# Reading a nanobody's interface with a YhcH/YjgK/YiaL family protein

The starting design is a 112-residue nanobody set against a YhcH/YjgK/YiaL family protein from Mucilaginibacter. All structures and binding effects here are computed by a structure prediction model, not measured.

Target sequence: MRKTFIYKLACFAILAITANTVFAQKKWTEKTAKAWAEKGEWRNGFKPKLSESVDYLQFAVQYHANKPLWDSVFTYLATTDLQNLPVGTKPISGTNAYGITTDGPLKTFDVSRWEVHEKYIDLQMVIRGKEKMGKMAPPSDAKWATPFNANSDIGFYESSLPGEYFVGDPETLLIFFPKTSHRPAIKTDDGPDRDKKIVVKVKAVPQQ

Starting nanobody: EVQLVESGGGLVQAGGSLRLSCVASGIDVSSRPMAWYRQPPGNERDWVATIDREGPNYADSVKGRFTVSRDNAKNTLYLQMNSLEPEDTATYYCWDFNAEIWGQGTLVTVSS

Modelled complex:
């Protein structure tokens, strides 16, 4: 009687663990991630919409891999007086999230460069004004202009491909995940020569 | 390899001043955000100040008393601490946000 009960209890525990693991591994597709992102469960009071440039799958995966960190970041963005935030770098959550606030001139297209990160995710949130940002998956034939430096978490490269371009403004959040190239702070054709922006760096969870 | 070495700690009377140094190697302090943190005895590390190309930022508890600066030619980060109080007693650490590297720390003791 006791052996049979223990055996049934162990089987339930194993099945529950296996079911949770299988569910977690299969949880996110592009369709389900987009549906989750549109529900806004990640917002913690943050109101700006996601740019159409955002990789919903990576967002869903990364958010759920470290929910407390992301909740701290979005709570910060929702509750901080961003208009009066001083320029410069401040931590947001321990050493795993920090913000870099700038208020200055935008670049012309010809002087902007493609950059890539491996350790940190970039949340690009324009506070005042607007800017153009490029996005491109690194092509197989990309040539490094400045090789990736792990100590700086940045590399720069050249590509003959144009990439895709998106506008960031106070109502739109852009997110660039590791290994996706981006080209920020470009003056729009009809916009101001300057903007105020916060870039939040969020430590990525390595993916297998 | 990246290395950060703090120095300049010691025993000081309340109201006194100290200047801490953090000498860096393997990175360029002028090219990235650098910070001072402190760990009071028996407590977690607390942020003190950050400096980058946009300038410095300070924790509210040290504003007006502490000044962070850097000497790019010496690849050194400084923390000038004035009007020291007993609650400033802590081990002070240099931090590089990009390399994610701490120094060994330097102890500051403020006696009343």
């Amino acid at each position: 009687m006791r052996k049979t009960f223990i055996y049934k209890l162990a089987c339930f525990a194993i099945l529950a663990i296996t079911a949770n693991t299988v569910f977690a591994q299969k949880k996110w597709t592009e369709k389900t991630a987009k549906a989750w992102a549109e529900k806004g469960e990640w917002r913690n009071g943050f109101k700006p919409k996601l740019s159409e440039s955002v990789d919903y799958l990576q967002f869903a995966v990364q958010y759920h891999a470290n929910k407390p960190l992301w909740d701290s970041v979005f709570t910060y963005l929702a509750t901080t007086d961003l208009q009066n935030l001083p320029v410069g770098t401040k931590p947001i959550s321990g050493t795993n999230a920090y913000g870099i606030t700038t208020d200055g001139p935008l670049k012309t297209f010809d002087v902007s460069r493609w950059e890539v990160h491996e350790k940190y995710i970039d949340l690009q949130m324009v506070i005042r004004g607007k800017e153009k940002m490029g996005k491109m998956a690194p092509p197989s034939d990309a040539k490094w202009a400045t090789p990736f430096n792990a100590n700086s978490d940045i590399g720069f490269y050249e590509s003959s491909l144009p990439g895709e371009y998106f506008v960031g403004d106070p109502e739109t959040l852009l997110i660039f995940f590791p290994k996706t190239s981006h080209r920020p702070a470009i003056k729009t054709d009809d916009g101001p020569d300057r903007d105020k922006k916060i870039v939040v760096k969020v430590k990525a969870v390595p993916q297998q | 390899e990246v290395q950060l070495v703090e120095s300049g700690g010691g025993l000081v009377q309340a109201g006194g001043s100290l200047r801490l140094s953090c000498v860096a190697s393997g990175i360029d302090v002028s090219s990235r955000p650098m910070a001072w943190y402190r760990q009071p005895p028996g407590n977690e590390r607390d942020w003190v100040a950050t400096i980058d190309r946009e300038g410095p930022n300070y924790a509210d508890s040290v504003k007006g008393r502490f000044t962070v600066s850097r000497d790019n030619a010496k690849n050194t980060l400084y923390l000038q601490m004035n009007s020291l109080e007993p609650e400033d007693t802590a081990t002070y650490y240099c931090w590089d946000f990009n390399a994610e590297i701490w120094g060994q720390g330097t102890l500051v003791t403020v006696s009343s």

Numbering runs sequentially along each chain, without an antibody scheme, and residues are the nanobody's unless marked as the target's.

CDR2 lies along target V87 to K90, and CDR1 touches target T89, N151 and S152. In CDR3, F97 rests on target T89 and Y98, while E100 forms a salt bridge with target K203. Framework residues W47 and W102 add packing.

## The face around target T89

G26 grazes target N151, P33 rests on target T89, E54 covers target V87, G88 and T102, and N98 meets target K119 and S152. What happens with G26->S, P33->F, E54->K and N98->L?

Prediction: The mutant scores far below the start and has no reliable pose. No single mutation can be blamed.

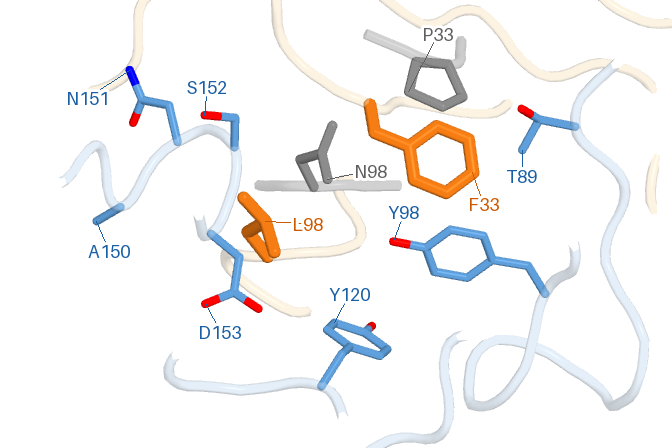
N98->L and P33->F near target T89, Y98 and S152, with old side chains gray, new ones orange and target residues blue. Only one of the repeated predictions is pictured each time, with dashes for its possible hydrogen bonds; the text counts only contacts that most of the models share.

F97 lies against target T89 and Y98. What does adding a hydroxyl through F97->Y do?

Prediction: It scores far below the start, with no dependable placement. Perhaps the hydroxyl would be buried without a hydrogen-bond partner.

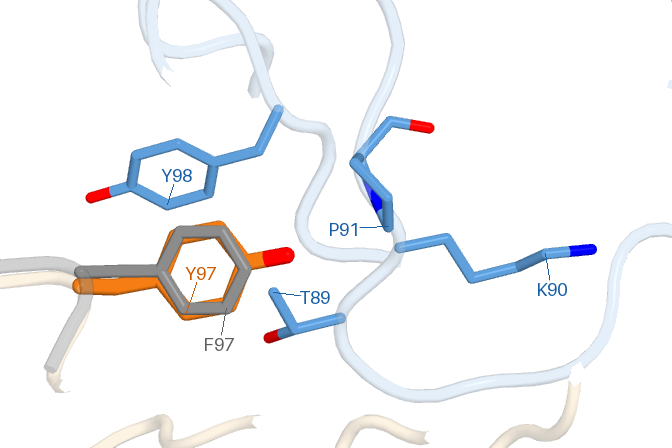
F97->Y, laid onto the earlier pose, near target T89, P91 and Y98.

What about G26->T, at the fringe of target N151, with E54->I, beside target V87, G88 and T102?

Prediction: This pair scores far below the start. I54 keeps target V87 and G88 but loses target T102, and R32 loses its hydrogen bond to target S152. Isoleucine may lack the necessary reach, though T26 could also contribute.

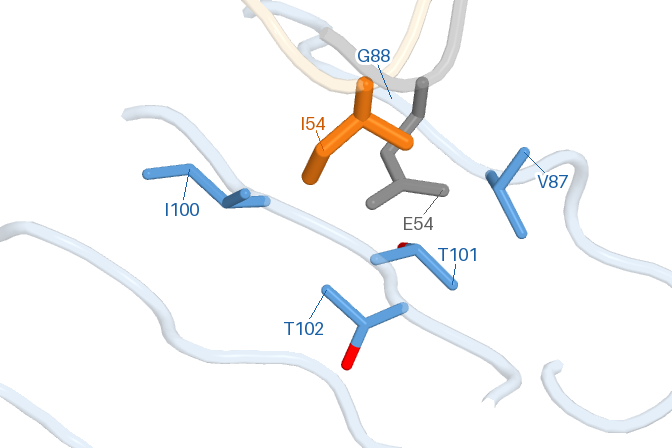
E54->I near target V87, G88 and T102.

D52 touches target G88 and hydrogen-bonds to both backbone and side chain of target T89. How does D52->Y fare?

Prediction: The score falls far below the start, and the pose is uncertain. A bulky ring probably cannot reproduce aspartate's short, paired hydrogen bonds.

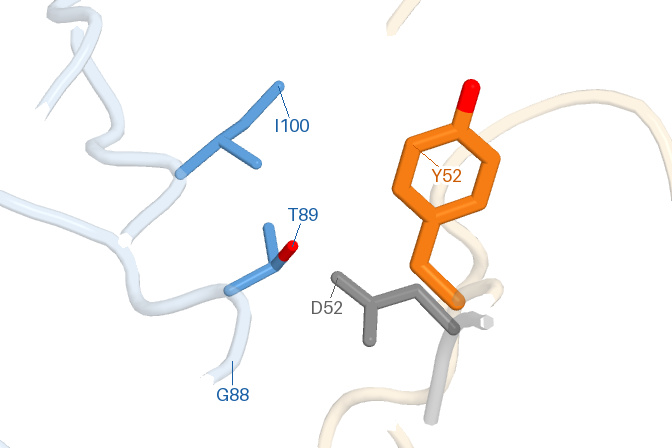
D52->Y near target G88, T89 and I100.

## From target T89 across to S152

Suppose D52->L replaces that partner of target T89, while N98->L replaces the residue touching target K119 and S152. What follows?

Prediction: Without a convincing pose, the mutant scores far below the start. Leucine's side chain cannot hydrogen-bond, a plausible cost at 52, but neither mutation is isolated.

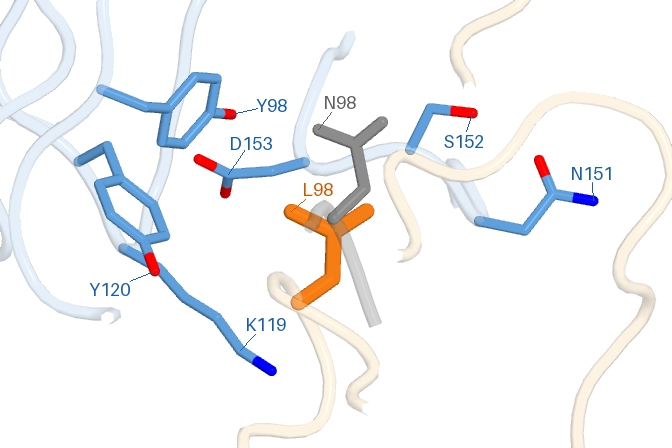
N98->L near target Y98, K119 and S152.

T50 and F97 share target T89, E54 touches target V87, and N98 touches target S152. How do T50->D, E54->L, F97->V and N98->I do together?

Prediction: They score far below the start, which remains the working design. No trustworthy pose emerges; losing the aromatic ring is one possible cause.

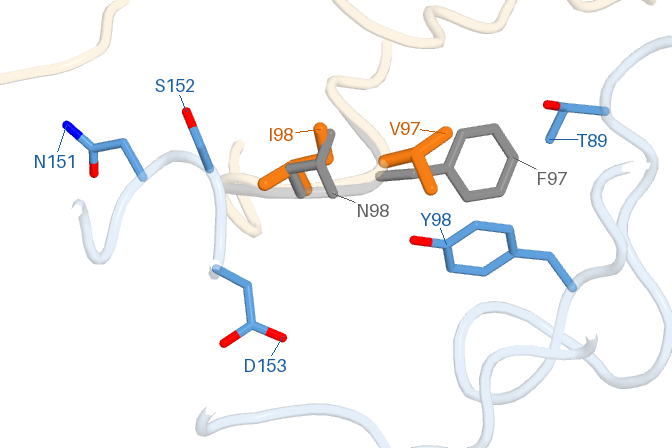
N98->I and F97->V, laid onto the earlier pose, near target T89, Y98 and S152.

N98 leans on target S152, and its backbone hydrogen-bonds to target K119. What does N98->P do?

Prediction: It scores above the start and becomes the working design. P98 still touches target S152, but no added contact explains the gain. Proline restricts the backbone and may hold CDR3 in a suitable shape.

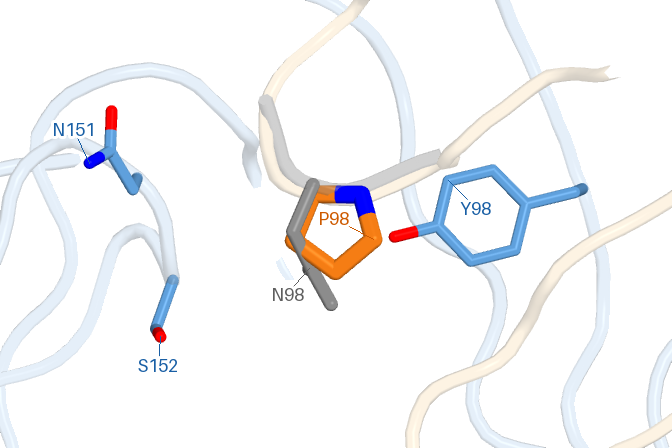
N98->P near target Y98, N151 and S152.

What if F97->W enlarges the ring resting on target T89 and Y98?

Prediction: The mutant scores about level with the working design, so F97 stays. W97 keeps both contacts, touches target P91 and hydrogen-bonds to the backbone of target T95, while Y37 bonds to that of target G94. Extra contacts need not improve a design. Since tryptophan fits, size alone seems unlikely to explain tyrosine's result.

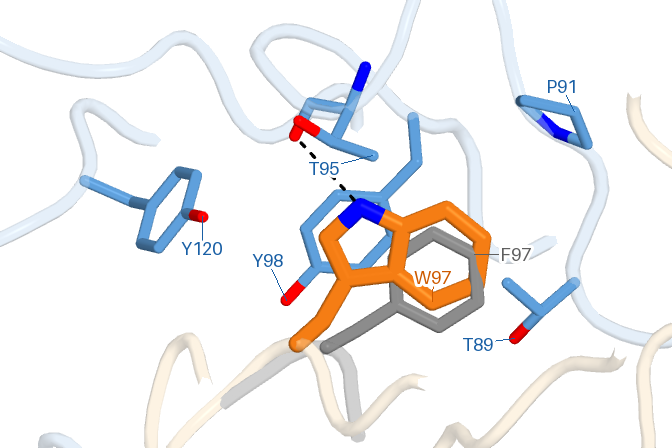
F97->W near target T89, P91, T95 and Y98.

P33 touches target T89, and E54 spans target V87, G88 and T102. Where do P33->M and E54->R take us?

Prediction: The pair scores above the working design, and both are carried forward. M33 additionally reaches target Y98 and I100, R54 retains glutamate's contacts, and F97 gains target P91. Either broader nonpolar packing or the charge reversal could be responsible.

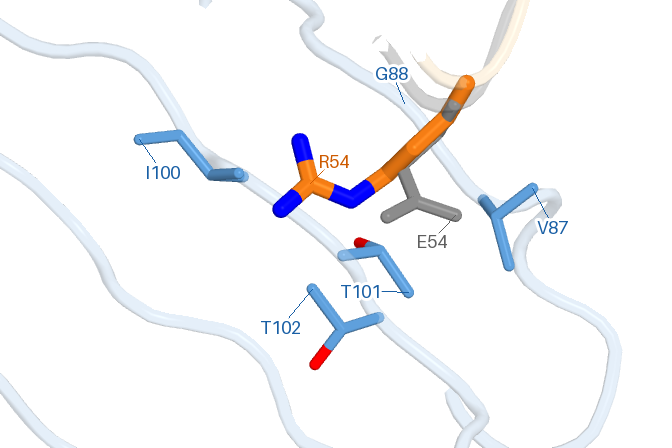
E54->R near target V87, G88 and T102.

## The polar patch around target K119 and K203

R32 hydrogen-bonds to target N151 and S152, and R54 spans target V87, G88 and T102. P98 meets target K119 and S152, while E100 now pairs with target K119 and K203. What comes of R32->F, R54->N, P98->V and E100->R?

Prediction: This combination scores below the working design. F32 makes no lasting contact, N54 keeps only target V87, and A99 lets go of target N151. R100 hydrogen-bonds to target T95, N96 and Y120 but forfeits both salt bridges. Positive charge probably suits these lysines poorly.

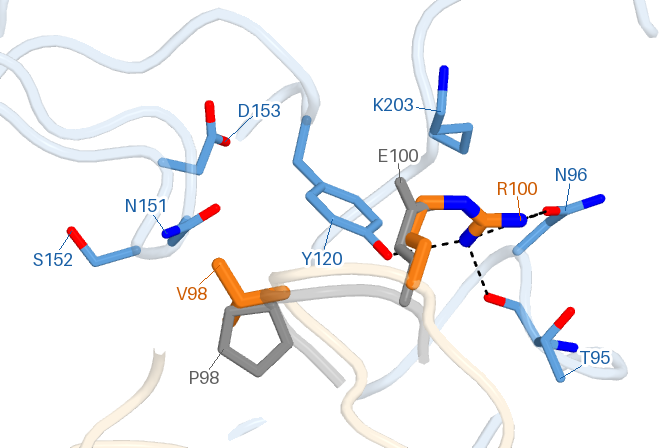
E100->R and P98->V near target N96, Y120, S152 and K203.

N57 hydrogen-bonds to the backbone of target V87, R32 meets target N151 and S152, M33 covers target T89, Y98 and I100, and E100 holds the target lysines. What about R32->H, M33->P, N57->G and E100->P?

Prediction: The score lands far below the working design. H32 keeps target S152 and P33 keeps target T89, but G57 loses steady contact and P100 only brushes target Y120 and K203. The polar bonds lost at 57 and 100 are likely costs.

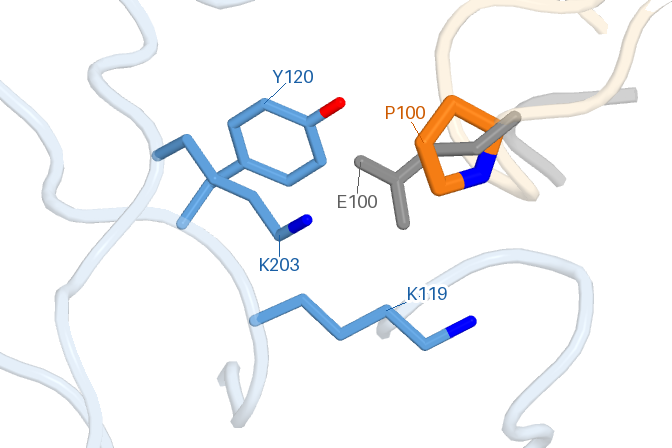
E100->P near target K119, Y120 and K203.

G26 skims target N151, and E100 bonds to target K119, Y120 and K203. How do G26->E and E100->F compare?

Prediction: Together they score far below the working design. The E26 backbone bonds to target N151, and F100 lies against target T95, N96 and K203. These contacts apparently cannot replace the salt bridges, although E26 may carry its own cost.

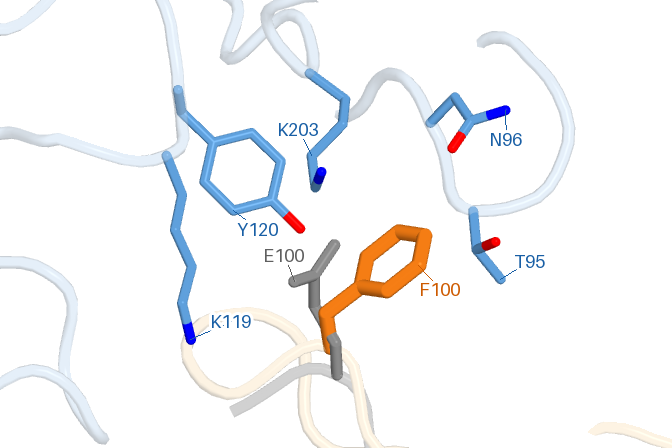
E100->F near target T95, N96 and K203.

## CDR2 and its neighbouring loops

G55 and P56 have no steady target contact, R32 bonds to target N151 and S152, and M33 covers target T89, Y98 and I100. What happens with R32->H, M33->P, G55->A and P56->T?

Prediction: The mutant scores above the working design and replaces it. H32 nestles against target S152 and hydrogen-bonds to it, and A55 gains target V87. T56 makes no steady contact, P33 keeps only target T89, and R54 loses target G88. Alanine's methyl group or an altered CDR2 shape may help, but the credit cannot be divided. Methionine's extra packing appears dispensable here.

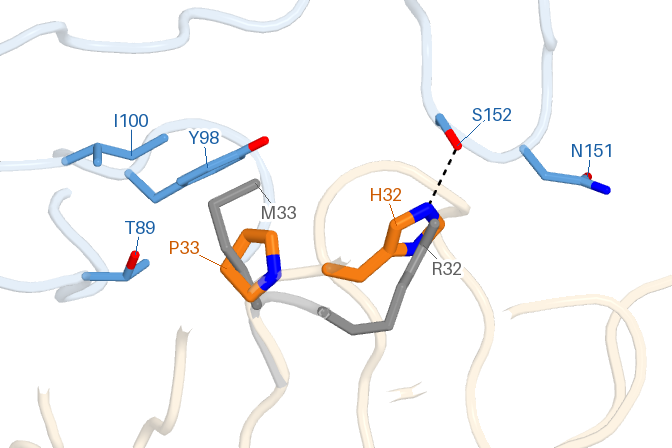
M33->P and R32->H near target T89, Y98, I100 and S152.

N57 bonds to the backbone of target V87 and rests on target K90. What does the shorter side chain of N57->S do?

Prediction: It scores below the working design. S57 keeps target K90 but loses the hydrogen bond, and T50 replaces D52 in bonding to the backbone of target T89. Serine is probably too short to hold CDR2 in the same position.

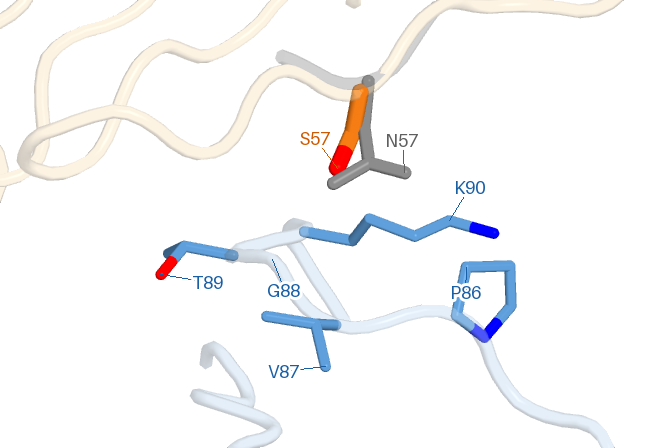
N57->S near target V87, T89 and K90.

Consider N57->G, D96->E, F97->M and P98->N, where the old residues respectively bond to target V87, graze target N151, cover target T89 and Y98, and meet target K119 and S152. What results?

Prediction: The mutant scores far below the working design and cannot be placed reliably. Removing both the N57 hydrogen bond and the F97 ring may contribute.

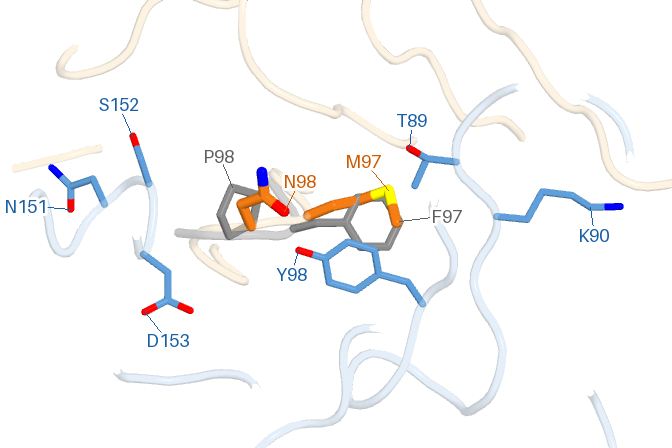
P98->N and F97->M, laid onto the earlier pose, near target T89, Y98 and S152.

T50 sits against target T89, and P98 against target S152. What do T50->K and P98->R bring?

Prediction: They score far below the working design, leaving the pose unresolved. Long, charged side chains may crowd these sites, and proline's restraint is gone.

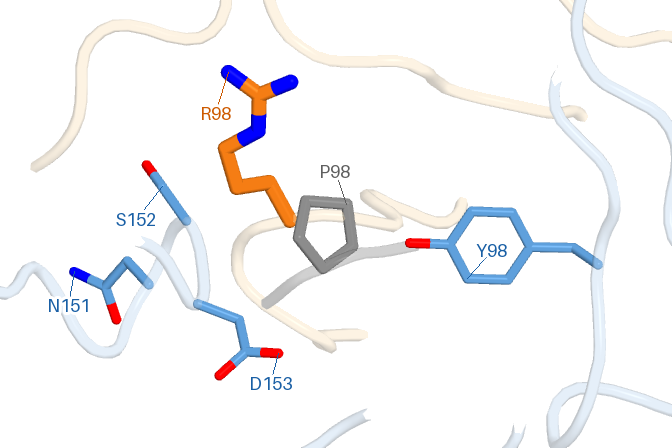
P98->R, laid onto the earlier pose, near target Y98, S152 and D153.

D52 bonds to target T89, A55 touches target V87, F97 covers target T89 and Y98, and E100 pairs with the target lysines. How do D52->T, A55->S, F97->Q and E100->L fare?

Prediction: With no credible pose, this mutant scores far below the working design. It plausibly sacrifices hydrogen bonds, aromatic packing and salt bridges at once.

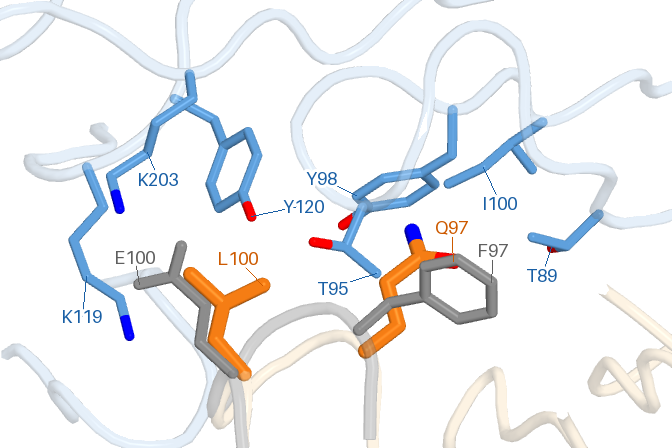
F97->Q and E100->L, laid onto the earlier pose, near target Y98, K119 and K203.

What if F97->Y, against target T89 and Y98, accompanies P98->N, beside target K119 and S152?

Prediction: The pair scores far below the working design, its placement uncertain. This agrees with the single mutants, which favor phenylalanine over tyrosine at 97 and proline over asparagine at 98.

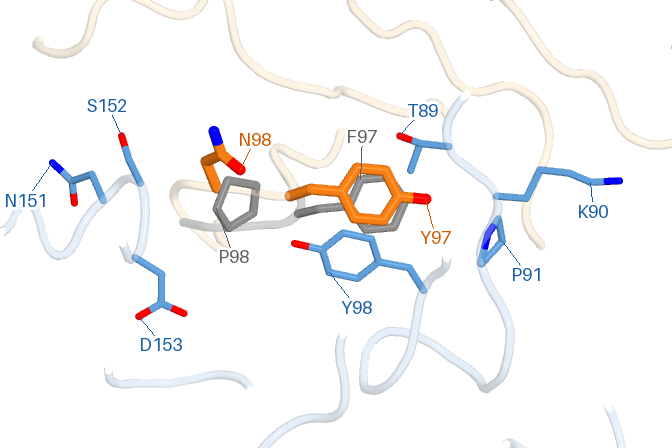
P98->N and F97->Y, laid onto the earlier pose, near target T89, Y98 and S152.

## The whole interface

The best design carries R32->H, E54->R, G55->A, P56->T and N98->P. It scores far above the start, with a confidently predicted interface.

Final nanobody: EVQLVESGGGLVQAGGSLRLSCVASGIDVSSHPMAWYRQPPGNERDWVATIDRRATNYADSVKGRFTVSRDNAKNTLYLQMNSLEPEDTATYYCWDFPAEIWGQGTLVTVSS

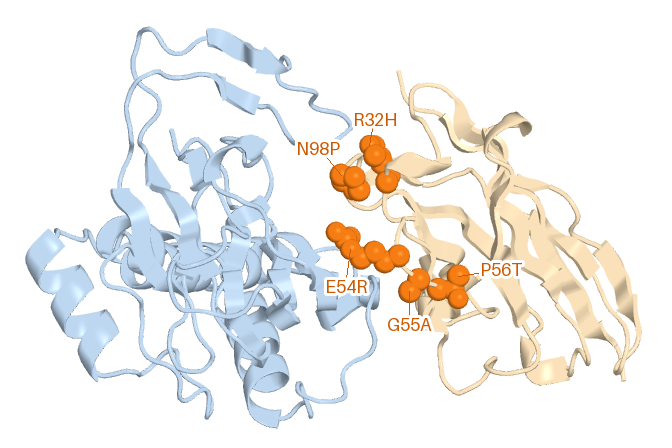
The final complex, target pale blue and nanobody pale orange, with side chains that differ from the start as orange spheres.

Along target V87 to K90, the predictions favor precise hydrogen bonding from D52 and N57. In CDR3 they favor phenylalanine or tryptophan at 97 against target T89 and Y98, proline at 98, and glutamate at 100 facing target K119 and K203, though position 100 is never varied alone. H32, R54, A55 and T56 have support only in combinations, and position 33 accommodates proline or methionine.

The predictions disfavor tyrosine at 52 or 97 and serine at 57. Combined mutants also caution against charge at 50, branched nonpolar residues at 54 or 98, and losing the acid at 100.